# Designing a minibinder against a bacterial RNA-binding protein

A single phenylalanine stands out among the lysines and arginines at this site on the target, a bacterial RNA-binding protein. The binder has 65 residues, with two helices joined by a loop. Every structure and binding outcome here is a computed prediction, not a measurement.

Target sequence: MKPASKSSASPAPRPVIVRAVPIELGQLLKFAGLGGSGGEIKTAIKDGEVLLNGAVETRRGKKLAVGDKVSLGSETVIVQLA

Starting binder: SLEAEIEFALFFYQEALDNIEEYRRAKAEGIDDPEVSEEWYEENIADREFYGRLYEELLRRYLAQ

Predicted starting complex, target first:
Amino acid sequence: MKPASKSSASPAPRPVIVRAVPIELGQLLKFAGLGGSGGEIKTAIKDGEVLLNGAVETRRGKKLAVGDKVSLGSETVIVQLA
Amino acid sequence: SLEAEIEFALFFYQEALDNIEEYRRAKAEGIDDPEVSEEWYEENIADREFYGRLYEELLRRYLAQ
């Protein structure tokens, strides 16, 4: 018998399903409902509040690919293709 | 769902329109922002065409159900 091991070990990133990549960092955050208005998202990115795969990204036009993880505050999302 | 695909296409179509307008305003006002470039503008023109056609096709399928 093996206990199930992949549930709730830590917060898993929330999937965000897109139909196409590349998608811009700012677009993904807005589509995912993170960070408020487009202006607030632009400011958050420029201020270094957004992490892409664990590293600060300050360009809202940064192109993302499937599997990229984006964090803002306590939320992390992962780009998935439909 | 087809509704979710329509919403996706419409969202990114509207994003392209907003970005095109941002570029045009920046150029008219003389704003020099490296992220608001001619290349980015051209990408958004292409995205407007792509998502506009996708939206029309998906909507046509939805209305034919």

Each variant is made from the best design so far, called the reference, and compared with it. The starting binder holds that role until a variant replaces it. Residues belong to the binder unless identified as the target's.

1. Carrying E15K, N19K and L54F, the design is predicted to be a far weaker binder than the reference. E15, on the first helix, forms a salt bridge with target K30, while N19 only grazes the target and L54, on the second helix, makes no lasting contact. The variant has no reliable bound position, plausibly because the new lysines face target K30 and R60.

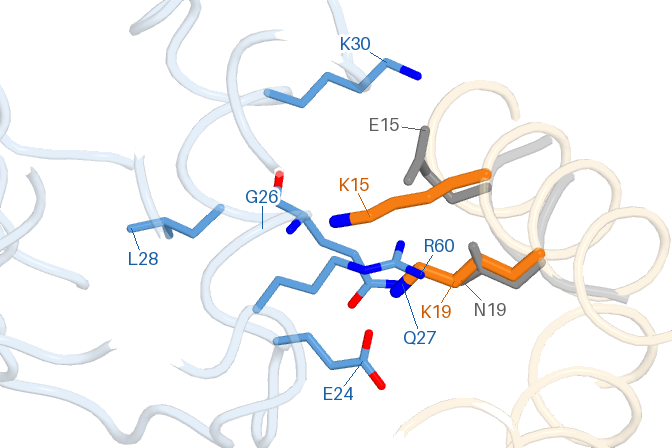
E15K and N19K overlaid on the reference pose near target E24, Q27, K30 and R60, with old side chains gray, new ones orange and target residues blue. Throughout, dashed lines are the polar contacts of just the one model drawn; the description keeps to bonds found in a majority of the models.

2. For the F8N and D18L variant, predicted binding deteriorates. F8, on the first helix, lies against target V18, R19 and the phenylalanine F31, whereas D18 just brushes target K30. The new placement is uncertain, but a small, polar asparagine seems a poor substitute for a ring on this largely nonpolar patch.

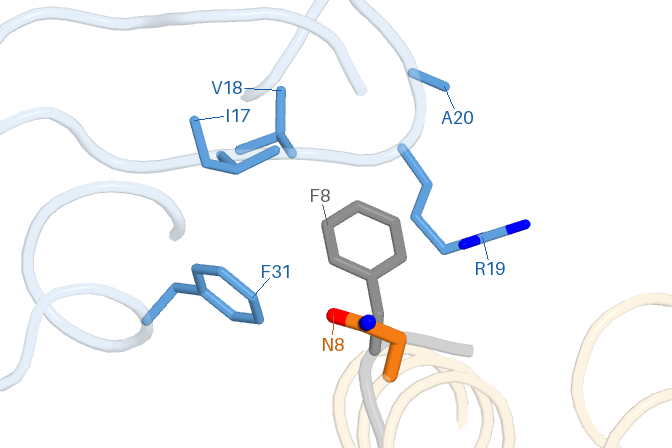
F8N beside target V18, R19 and F31.

3. Together, E22I, E43H and L54Q are predicted to be strongly affinity-reducing. E22 pairs with target K42 and R60, and E43, on the second helix, pairs with target K63 despite sitting near the acidic target E24. No clear binding mode emerges. Losing these salt bridges may outweigh any relief from repulsion.

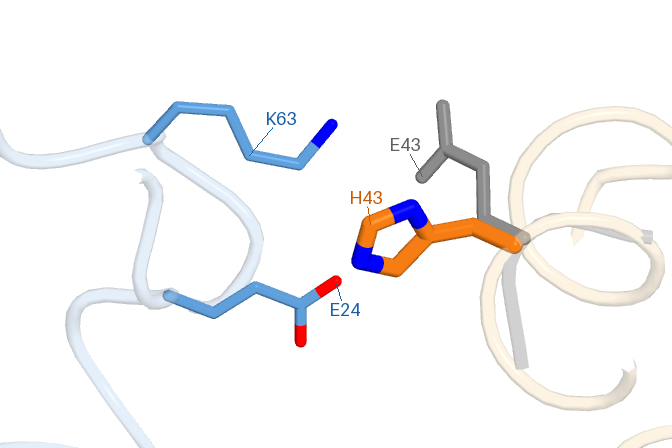
E43H overlaid on the reference pose near target E24 and K63.

4. The modelled interface for E35P with L54E is likely far worse than that of the reference. From the loop, E35 rests on target R59 and R60, pairs with the latter's charge, and hydrogen-bonds to the target backbone at R60 and G61. Proline cannot supply those polar contacts, which may explain the unsettled placement, although L54E could contribute.

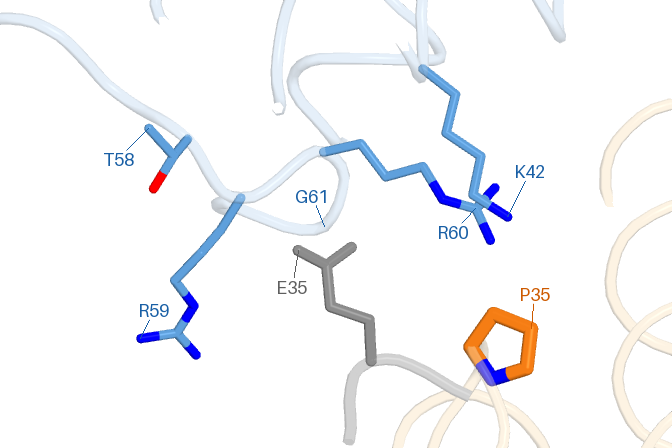
E35P overlaid on the reference pose near target R59, R60 and G61.

5. Carrying F8Y, E35R and Y51R, the design is expected to bind far more weakly. F8 gains a hydroxyl at the nonpolar patch, and Y51, which skims target A20, becomes charged. The model cannot place this variant reliably. A likely cause is R35, which puts a positive charge beside target R59 and R60.

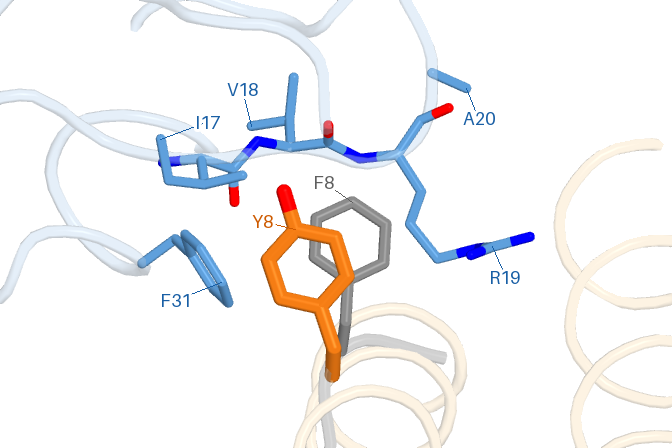
F8Y overlaid on the reference pose near target V18, R19 and F31.

6. For the E5Q, F8E and E15F variant, computed binding weakens. The edits remove the acids that pair with target R19 and K30, and replace the ring against target F31 with a charge. The new contacts are unresolved, and any of these losses could matter.

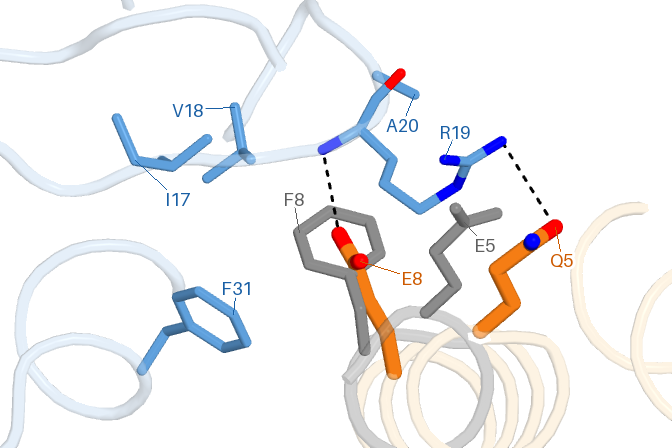
F8E and E5Q near target V18, R19 and F31.

7. The set E5I, E22T and E43F is predicted to be sharply affinity-reducing. The original acids reach target R19, K42, R60 and K63, and none of the replacements can form a salt bridge. The lack of a well-defined complex suggests that charge pairing helps locate the binder.

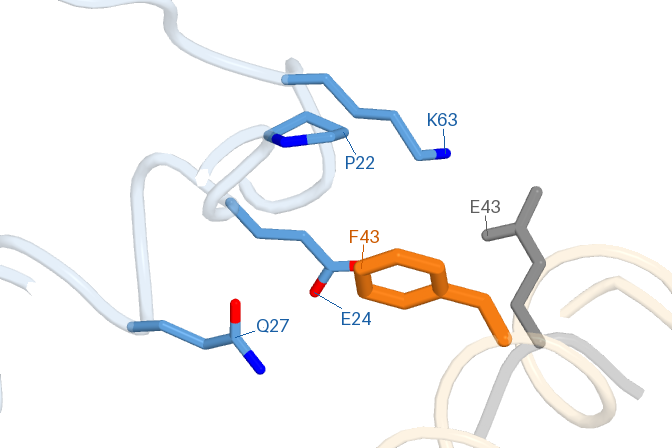
E43F near target P22, E24, Q27 and K63.

8. With F11V, E15A and E35D, the computed interface is likely worse than the reference's. F11 covers target K30 and F31, E15 pairs with that lysine, and E35 reaches the target backbone. The bound arrangement is unclear, but every replacement is shorter, so lost reach is a reasonable inference.

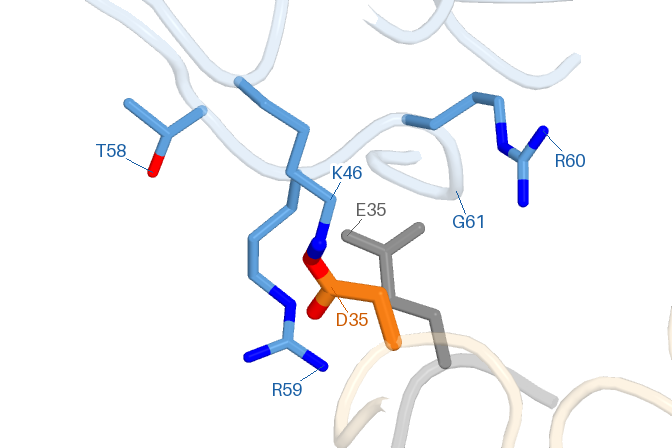
E35D beside target R59, R60 and G61.

9. Carrying F8V and E35R, the binder is predicted to be much weaker than the reference. Valine offers less surface than phenylalanine to target V18 and F31, and arginine again reverses the charge facing target R60. No dependable pose results, and the two effects cannot be separated.

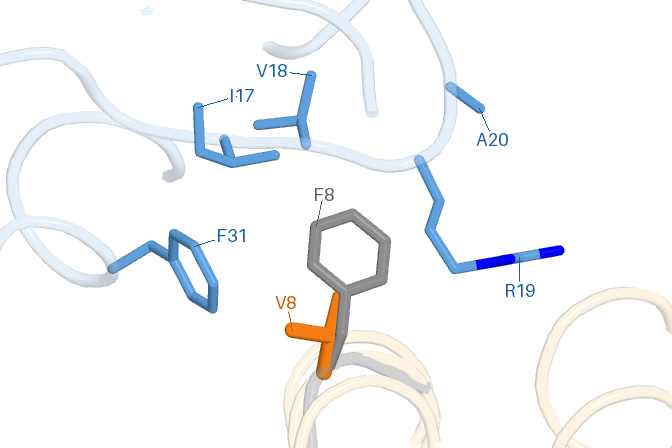
F8V overlaid on the reference pose near target V18, R19 and F31.

10. For the E15A and N19D variant, binding is expected to decline. A15 touches target Q27 but gives up the salt bridge to target K30. Position 19, previously marginal, now hydrogen-bonds to target Q27 while bringing negative charge near target E24. The binder shifts, D47 also approaches that acid, and E5 loses its bridge to target R19. Added acid apparently needs a suitable neighbour, even on a basic target.

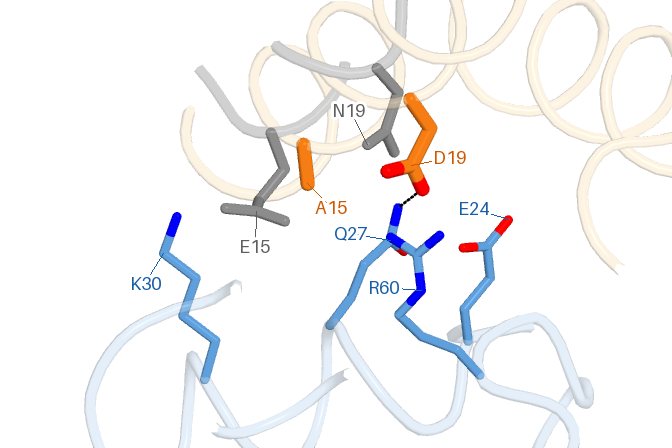
N19D and E15A among target E24, Q27, K30 and R60.

11. E5P with F11M is expected to be strongly affinity-reducing. Proline removes the acid that pairs with target R19 and may distort the first helix, while methionine replaces the flat ring over target K30 and F31. Either could explain why the model finds no convincing placement.

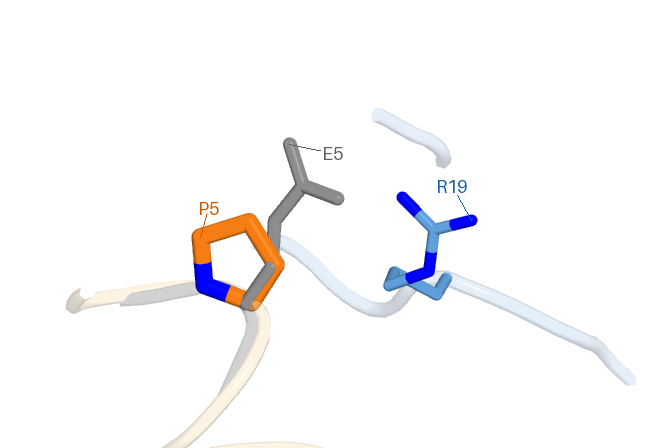
E5P overlaid on the reference pose near target R19.

12. The modelled interface for F11H, E22R and L54K is likely far poorer than the reference's. Histidine offers a more polar ring to target F31, and arginine replaces an acid that pairs with target K42 and R60. Repulsion and poorer packing are plausible, though the new geometry is undetermined.

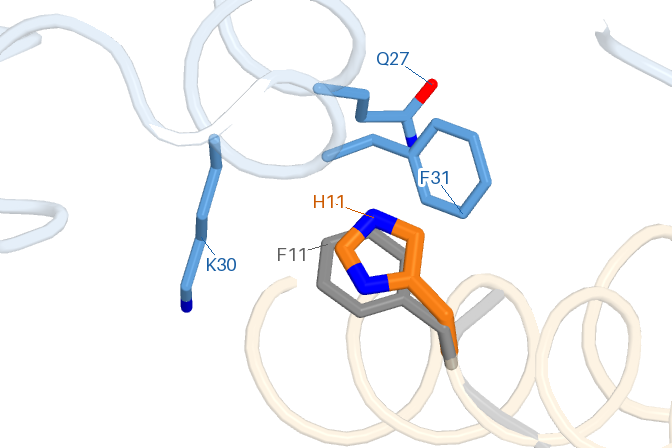
F11H overlaid on the reference pose near target Q27, K30 and F31.

13. Carrying F12L and S37T, the design is predicted to be a far stronger binder, and it becomes the reference. F12, on the first helix, sits against target I23, Q27 and F31, whereas L12 only grazes target Q27. Its neighbours gain: F8 now also reaches target A20 and I23, and F11 reaches target Q27, although W40 loses its hydrogen bond to target E24. The smaller residue may let the adjacent rings settle closer. Loop position 37 has no lasting contact in either form, but an indirect contribution remains possible.

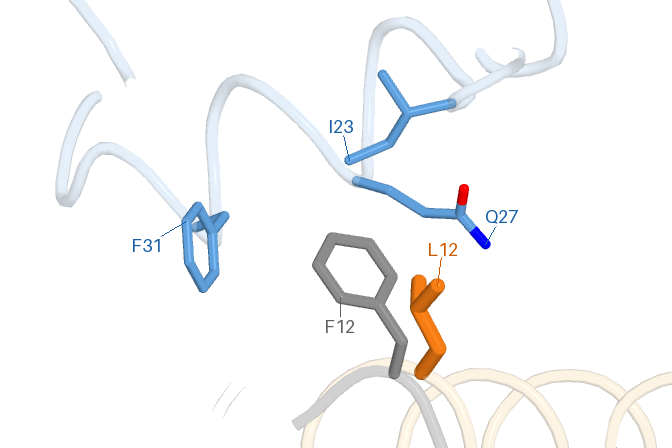
F12L beside target I23, Q27 and F31.

14. For the L12Y, E35R and V36H variant, predicted binding deteriorates severely. Tyrosine returns a bulky ring to position 12, arginine replaces the acid that holds the target backbone, and histidine alters a glancing contact with target R60. Crowding and repulsion may both underlie the uncertain placement.

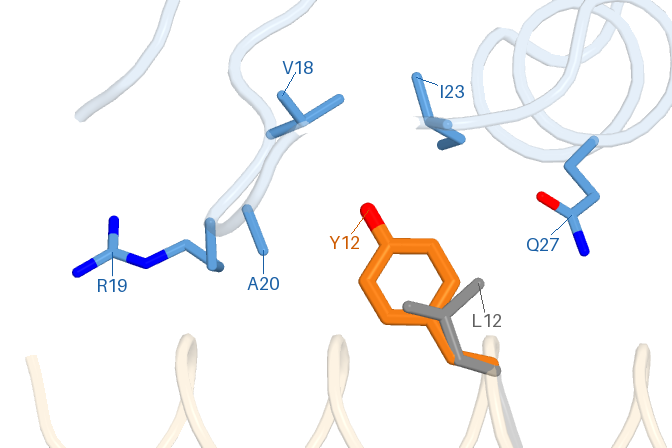
L12Y overlaid on the reference pose near target A20, I23 and Q27.

15. E5W, F8P and F11V are together predicted to reduce affinity greatly. The binder adopts a different pose, with W5 against target P15, V16 and F31 in place of the salt bridge to target R19. P8 scarcely reaches target F31, and V11 has no stable contact. The tryptophan apparently cannot make up for both lost rings and a proline within the helix.

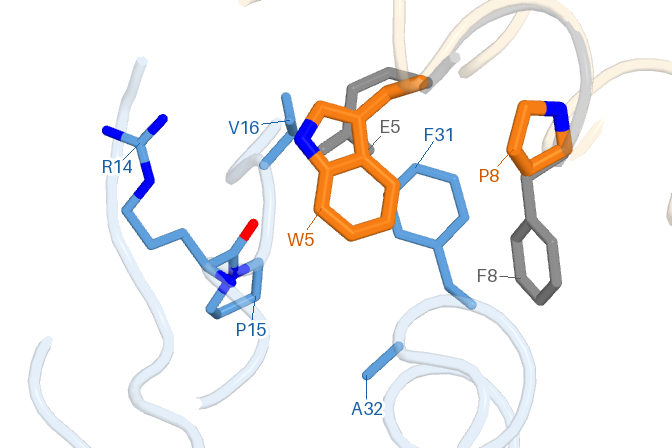
E5W and F8P near target P15, V16 and F31, with the old binder overlaid on the new pose.

16. With D18E and E29R, the computed interface is likely about equal to that of the reference, so neither edit is kept. In this reference D18 already pairs with target K30, and E18 does the same. Position 29 stays out of steady contact. W40 regains its hydrogen bond to target E24, with no evident net benefit.

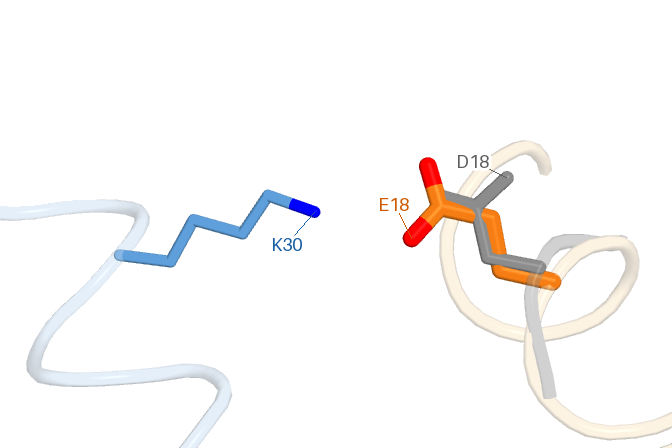
D18E beside target K30.

17. Carrying E5D, L12M and Y51F, the design is predicted to be a stronger binder, and it becomes the reference. D5 keeps the packing and salt bridge with target R19. Flexible M12 reaches target I23, and F51, without the hydroxyl, settles against target A20. W40 again hydrogen-bonds to target E24, and E43 no longer crowds that acid, though D18 loses its bridge to target K30 and E35 its packing on target R60. Closer nonpolar fit may explain the gain, but no edit is isolated.

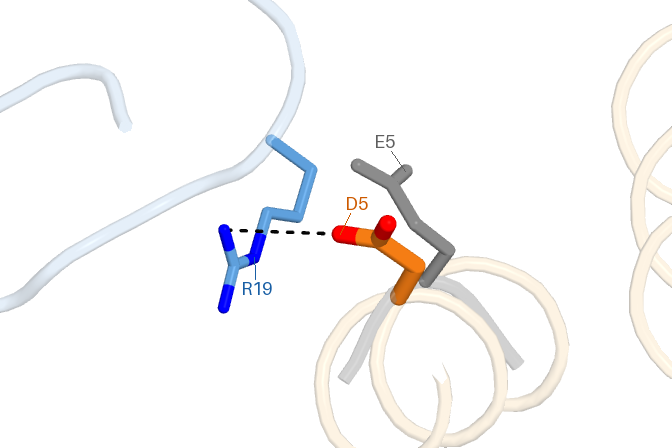
E5D beside target R19.

18. For the D18E and R25G variant, predicted binding persists about unchanged, and the reference stays. The longer E18 turns a faint contact with target K30 into a salt bridge, while position 25 has no consistent contact either way. E15 stops packing against that lysine and E43 again nears target E24, so the changes may cancel.

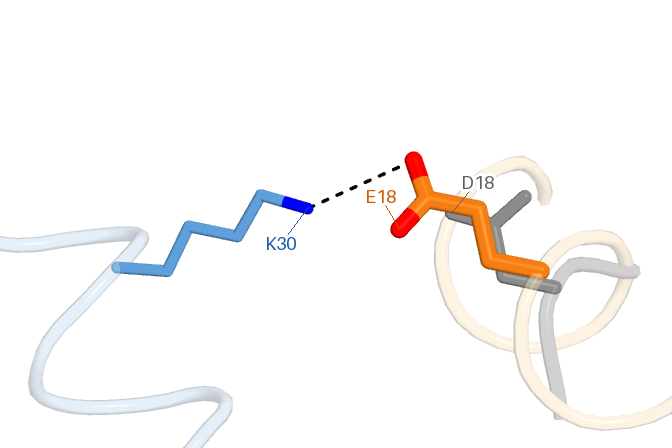
D18E next to target K30.

The best design is variant 17, which differs from the start by E5D, F12M, S37T and Y51F. Its interface is confidently modelled, and it is predicted to bind far better than the starting binder.

Final binder: SLEADIEFALFMYQEALDNIEEYRRAKAEGIDDPEVTEEWYEENIADREFFGRLYEELLRRYLAQ

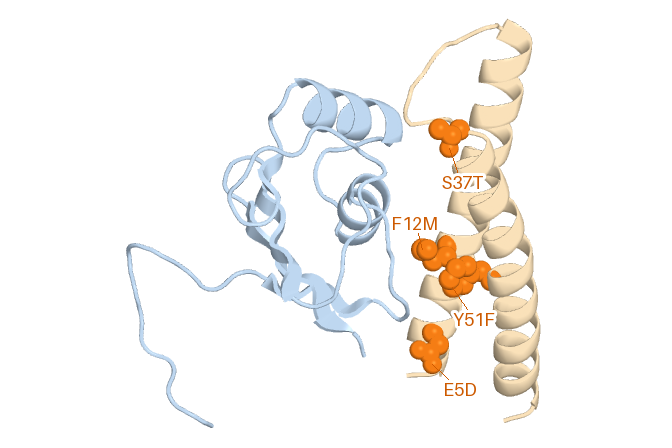
The whole final complex, with the target pale blue, the binder pale orange and side chains that differ from the start as orange spheres.

For this target, the predictions favor a nonpolar centre bordered by well-placed acids. Phenylalanines at binder positions 8 and 11 cover target F31 and its surroundings. Position 12 appears to suit a nonaromatic hydrophobic residue, leucine or methionine, and F51 adds packing on target A20. Around this centre, D5 pairs with target R19, E15 with target K30, E22 with target K42 and R60, D33 with target K42, and E43 with target K63. E35 holds the target backbone at R60 and G61, while W40 rests on target R60 and hydrogen-bonds to target E24.

Because the edits come in groups, each positional preference is an inference. Taken together, the predictions favor keeping both central rings and avoiding positive charge at binder positions 15, 22 and 35, proline at contact positions, and extra acid beside target E24.